The starting design is a nanobody directed at a bacterial coenzyme Q-binding protein with a COQ10 START domain.

Target: MARTHRLHTTTWLPLPRDEVFPFFADAENLAAITPPELAFEIVTPTPIDMRPGALIEYRLGLFGVRFGWRTEITAWEPPYRFVDQQIEGPYRRWHHTHTFVEAAGPDGEPGTQMDDVVRWELPLWPLGEVAYPAVRAQLARIFGYRQRRIRELLIG

Starting nanobody: EVQLVESGGGLVQPGGSLRLSCAASGGTGPIRFMGWFRQAPGKEREFVAAIRMKDGLTAYADSVKGRFTISADNSKNTAYLQMNSLKPEDTAVYYCAKRSYGGPLDWGQGTLVTVSS

A model of the two together, with the target as the first chain:
Amino acid sequence: MARTHRLHTTTWLPLPRDEVFPFFADAENLAAITPPELAFEIVTPTPIDMRPGALIEYRLGLFGVRFGWRTEITAWEPPYRFVDQQIEGPYRRWHHTHTFVEAAGPDGEPGTQMDDVVRWELPLWPLGEVAYPAVRAQLARIFGYRQRRIRELLIG
Amino acid sequence: EVQLVESGGGLVQPGGSLRLSCAASGGTGPIRFMGWFRQAPGKEREFVAAIRMKDGLTAYADSVKGRFTISADNSKNTAYLQMNSLKPEDTAVYYCAKRSYGGPLDWGQGTLVTVSS
Repeated sequence: MARTHRLHTTTWLPLPRDEVFPFFADAENLAAITPPELAFEIVTPTPIDMRPGALIEYRLGLFGVRFGWRTEITAWEPPYRFVDQQIEGPYRRWHHTHTFVEAAGPDGEPGTQMDDVVRWELPLWPLGEVAYPAVRAQLARIFGYRQRRIRELLIG
Repeated sequence: EVQLVESGGGLVQPGGSLRLSCAASGGTGPIRFMGWFRQAPGKEREFVAAIRMKDGLTAYADSVKGRFTISADNSKNTAYLQMNSLKPEDTAVYYCAKRSYGGPLDWGQGTLVTVSS
């Protein structure tokens, strides 16, 4: 049985939810928050009609290898939540939930808490699990970069 | 010198209401947000409510949602906490807090709210 791994990141921004959600809901902004060495490129013509069933194709590069990734939006509940899931790509499974909650920050400031929860499985189980530590570390780096860029782009 | 002056605390019966005020003075630059925390005897200080001064965005602790309303008057650098449907569990010292752009989180001296029959 393939093993499901989980990554959870929380980002708090001093902004109303109505300003935060549209940024993440716009697929064109994905490139701006993805590390440059991945050479992220959206293939699907923009603007994309975001709704359950919407398909987004993009390409990534890692260590000189280019690959495609096709994702489906499986839930679209503005301004609260959306879910995307891999249909074609490097993982056996990739399921990413985005939630947006108005909440106080660490020192009480009003803002929005955004949570990214990723459930993912490596291909070629059980042998693919040998790569888990490296993949987990790379995902942590990607989401760390994402958090820093989000702050730079939305807060300034 | 930054000063935060709280007022409006007191003794009230369960189900009653109180209105807290906090007036800020002496700081540099515009106030980013104001709010309240509270500390009951033997407990840690906990967040109650806050308001962002420029646009009125609010946040509330789950325990007070629907019962407490925070508001502000930017021209007076003053925040207000309307506390309705008060419960004995709301008994605490209520501390005003604020942060100005570029500044630290500043605290008031606290005002006691007692909810008891």

All structures and outcomes here are computed, with nothing measured at the bench. Numbering is sequential along each chain, not by an antibody scheme.

The nanobody sits over the target's A103–P110 stretch. In CDR1, F33 covers target D107 through P110, and R32 forms a salt bridge with target E109. In CDR2, A50, L57 and A59 surround target P110, while R52 hydrogen-bonds to the target's P14 backbone. Framework F47 rests against target A104 and G108, and R99 in CDR3 pairs with target D107.

## Variant 1

Problem: How do F33N and A50K affect binding?

Solution: Negatively, by prediction. No reliable pose emerges. Lysine may be too long for alanine's place against target P110, but the F33 ring disappears too.

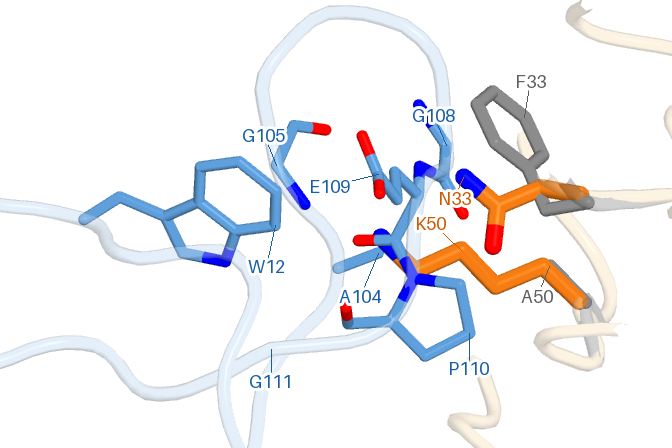
A50K and F33N laid onto the earlier pose near target G108–P110, with old side chains gray, new ones orange and target residues blue. These views use one predicted model apiece and draw its polar contacts as dashes; the text follows the consensus of the predictions, so the two can differ.

## Variant 2

Problem: Do F33L and L57M give the target a stronger partner?

Solution: No, a weaker one is predicted, with no dependable placement. Both positions originally meet target P110 and both stay hydrophobic, suggesting that greasiness alone is insufficient.

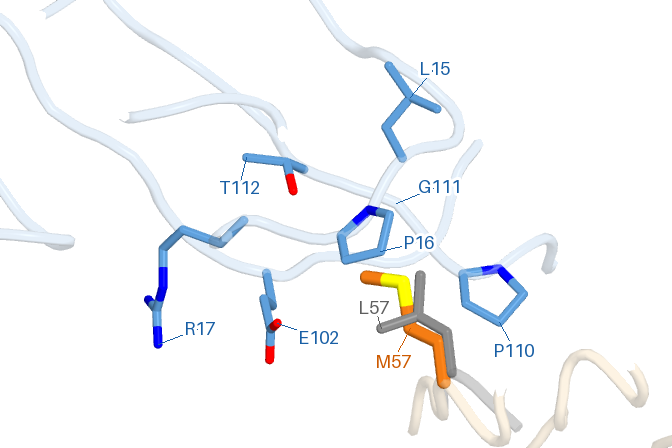
L57M near target L15, P16 and P110.

## Variant 3

Problem: Is binding preserved with D55S in CDR2 and L105K in CDR3?

Solution: No, predicted binding falls, and the pose is uncertain. The original residues only graze target P16 and D107, respectively, so their contacts do not explain the loss.

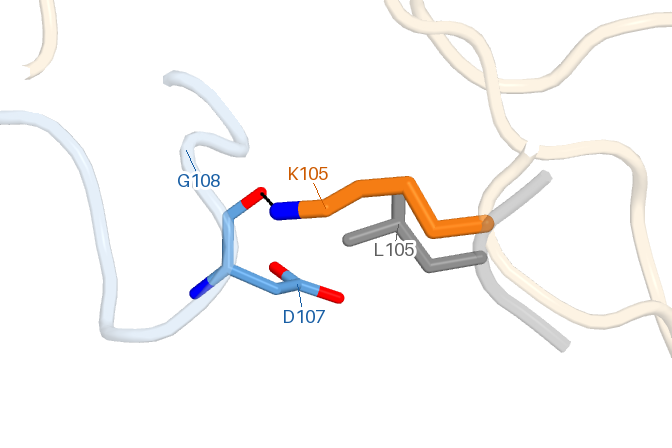
L105K near target D107 and G108.

## Variant 4

Problem: Does pairing I51R with R99K favor or disfavor binding?

Solution: Neither, as modelled. CDR2 position 51 still only brushes target P110. Lysine retains the positive charge and the salt bridge to target D107, and binder R52 gains a bridge to target E109. The starting design remains the baseline.

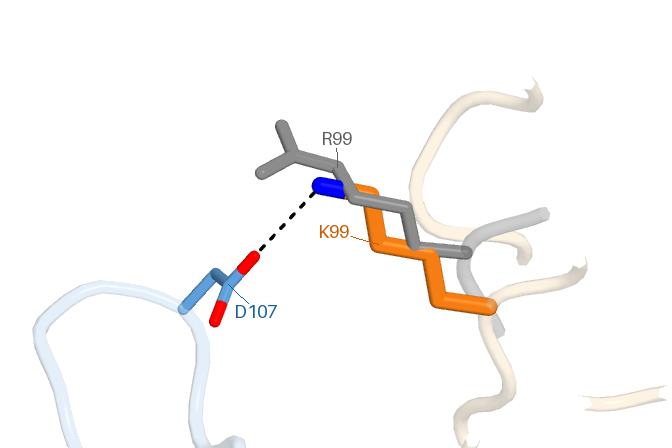
R99K beside target D107.

## Variant 5

Problem: What is the impact of F33N with I51R?

Solution: Positive, by prediction, and this becomes the baseline. Where phenylalanine lay across the target's loop, asparagine's amide hydrogen-bonds to the backbone of target D107 and G108. Binder R51 stays peripheral, while R32 gains a salt bridge to target D107. The backbone bonds plausibly help, though neither mutation is tested alone.

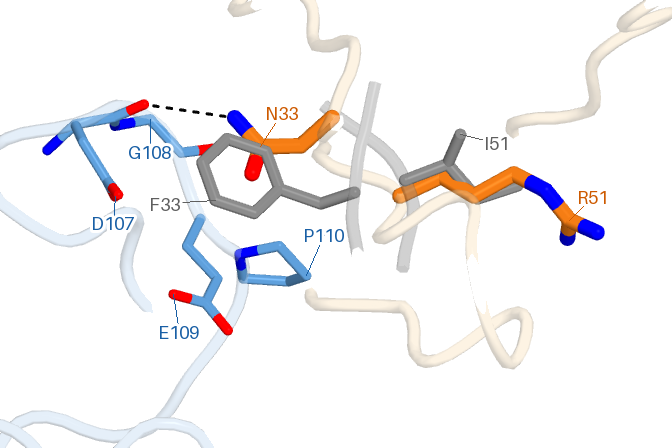
F33N and I51R with target D107–P110.

## Variant 6

Problem: Do L57F and Y101D make a stronger partner than the baseline?

Solution: Yes, a stronger one is predicted, and both carry forward. Phenylalanine keeps leucine's contacts with target L15, P16 and P110 and also reaches G111. CDR3 position 101 makes no lasting contact before or after. A ring suits proline surfaces, which may offset the loss of binder R32's salt bridges and N33's bond to target G108.

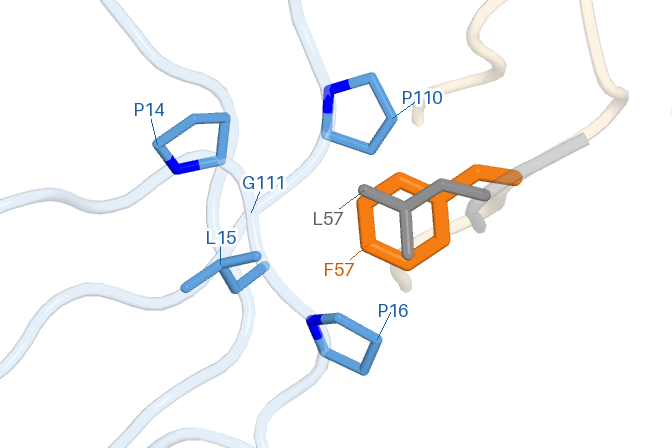
L57F among target L15, P16, P110 and G111.

## Variant 7

Problem: Does binding hold up with R51W and F57V?

Solution: No, predicted binding drops sharply, leaving no trustworthy pose. Valine probably cannot span target P16 and P110 as phenylalanine does, though bulky tryptophan at the interface's edge may contribute.

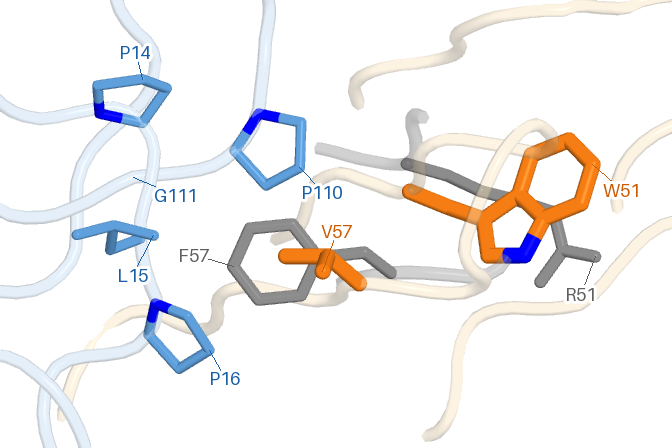
F57V and R51W near target P16 and P110.

## Variant 8

Problem: Do A50D and F57Y favor or disfavor binding?

Solution: They strongly disfavor it in the prediction, and placement is unresolved. Both baseline residues touch target P110, whose nonpolar ring may be a poor neighbor for a carboxylate or an added hydroxyl.

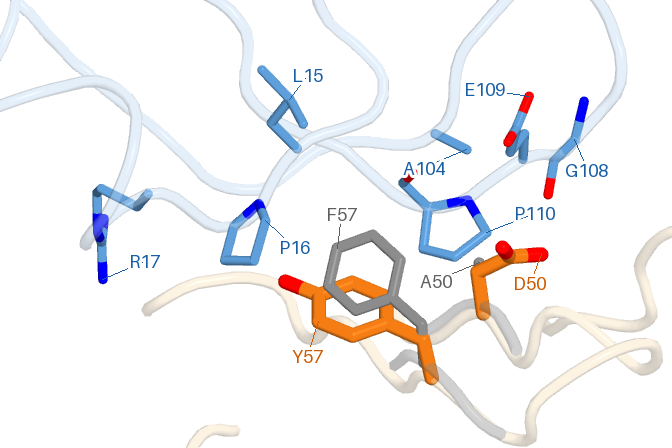
F57Y and A50D laid onto the earlier pose near target P16, E109 and P110.

## Variant 9

Problem: How would you describe the effect of R52P and L105F?

Solution: Strongly negative, as computed, with no settled pose. Proline cannot reproduce arginine's salt bridge to target E109 and may distort CDR2. Phenylalanine could also crowd target P106–G108, which leucine only skims.

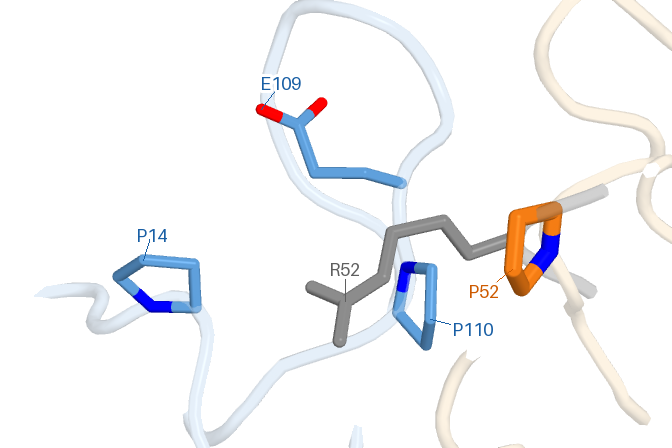
R52P near target P14, E109 and P110.

## Variant 10

Problem: Does the target gain a stronger partner from N33H and R52H?

Solution: No, a far weaker one is predicted, without a clear placement. Histidines may fail to replace asparagine's backbone bond to target D107 or arginine's charge pairing with target E109.

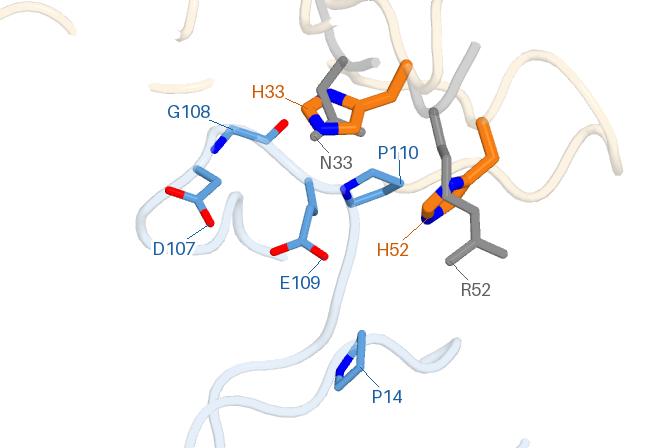
N33H and R52H near target P14 and D107–P110.

## Variant 11

Problem: Is binding preserved with R99H and L105V?

Solution: Preserved and improved, by prediction, so both join the baseline. Histidine gives up the salt bridge to target D107 but stays against it, and valine makes firmer contact there than leucine did. A closer fit around this aspartate may outweigh the lost charge pair.

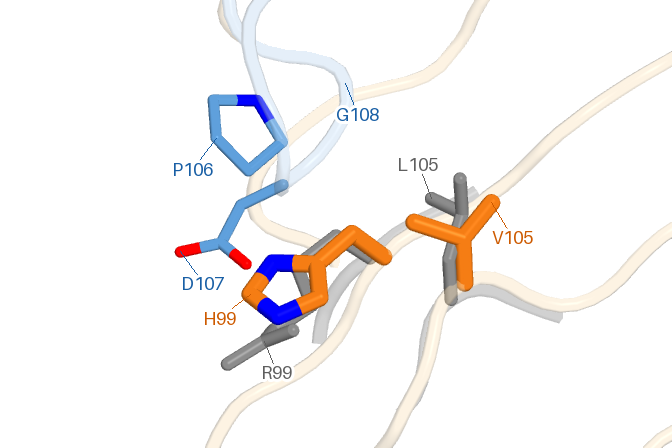
L105V and R99H beside target P106–G108.

## Variant 12

Problem: Is binding favored or disfavored by N33F with H99R?

Solution: Strongly disfavored, as modelled. The salt bridge to target D107 returns, but phenylalanine cannot hydrogen-bond to that residue's backbone. Binder R52 also trades packing against target E109 and P110 for a bond to the target's P14 backbone.

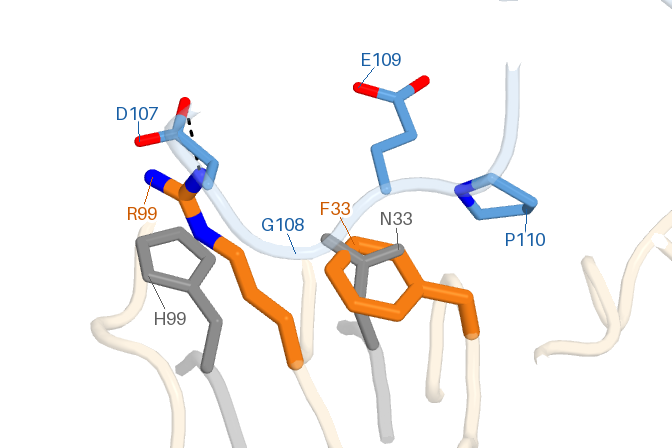
N33F and H99R with target D107–P110.

## Variant 13

Problem: What effect do N33F and H99K have?

Solution: A strongly negative one is predicted. Lysine still touches target D107, but position 33's backbone bond and binder V105's contact there vanish. Similar losses with arginine and lysine point toward the shared N33F, although both variants also remove histidine.

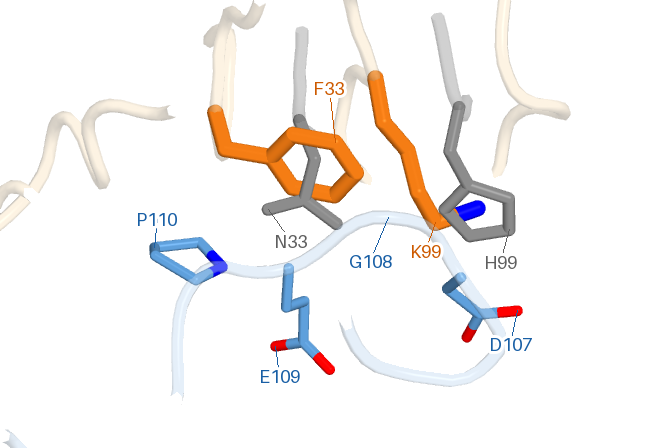
N33F and H99K with target D107–P110.

## Variant 14

Problem: Do N33Y and H99Y yield a stronger partner?

Solution: No, a far weaker one is expected, and no convincing pose forms. Tyrosines may be too large to replace asparagine and histidine around target D107.

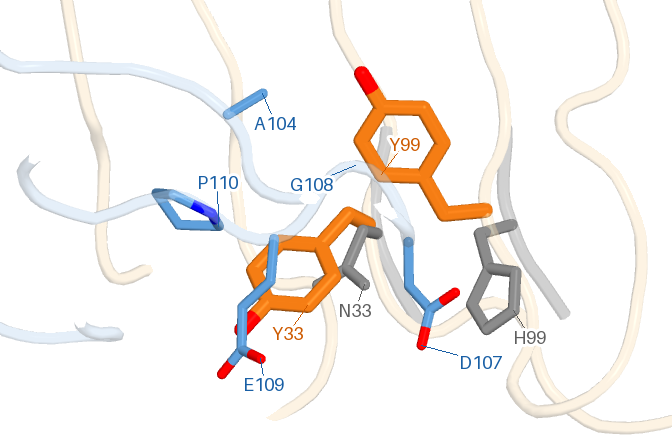
N33Y and H99Y laid onto the earlier pose near target A104 and D107–P110.

## Variant 15

Problem: Is binding maintained with N33F and F57L?

Solution: No, predicted binding is greatly reduced, and the pose is uncertain. These reversions remove both the amide that bonds to target D107 and the ring that reaches target G111, so either loss may matter.

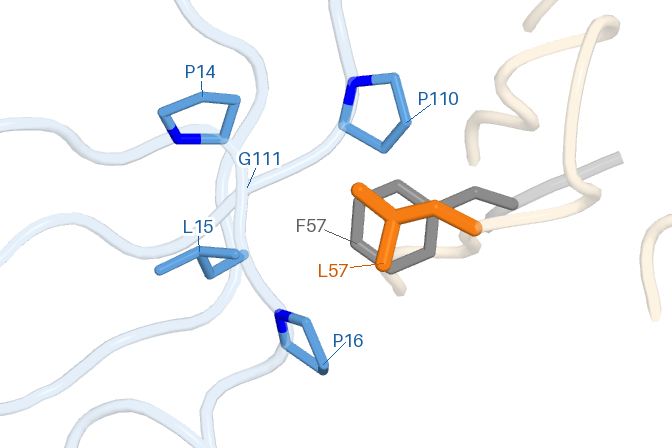
F57L near target L15, P16, P110 and G111.

## The resulting design

Variant 11 is the best overall, with far better predicted binding than the start. It carries F33N, I51R, L57F, R99H, Y101D and L105V.

Final nanobody: EVQLVESGGGLVQPGGSLRLSCAASGGTGPIRNMGWFRQAPGKEREFVAARRMKDGFTAYADSVKGRFTISADNSKNTAYLQMNSLKPEDTAVYYCAKHSDGGPVDWGQGTLVTVSS

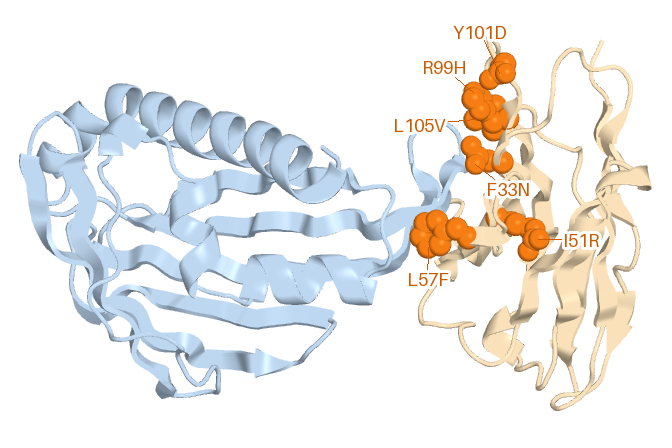
The final complex, with the target pale blue, the binder pale orange and mutated side chains as orange spheres.

In this confidently modelled interface, the framework also takes part. Binder F47 lies along target E102–A104, and D62 forms a salt bridge with target R17. Binder K65 and the Y60 backbone engage target E102, though K65 also sits near the like-charged target R17.

The predictions favor a binder that fits closely around target D107–P110: a small amide at 33 for the exposed backbone, arginine at 52 for target E109, and histidine at 99 with valine at 105 against target D107. Around target P110, they favor alanine at 50 and phenylalanine at 57, whose ring extends to target L15 and P16. Binder R51 and D101 show no clear interface role.

Because the mutations come in pairs, individual warnings are inferences. The predictions argue against rings at 33, charges at 50, losing arginine at 52, smaller or more polar side chains at 57, and long or bulky ones at 105.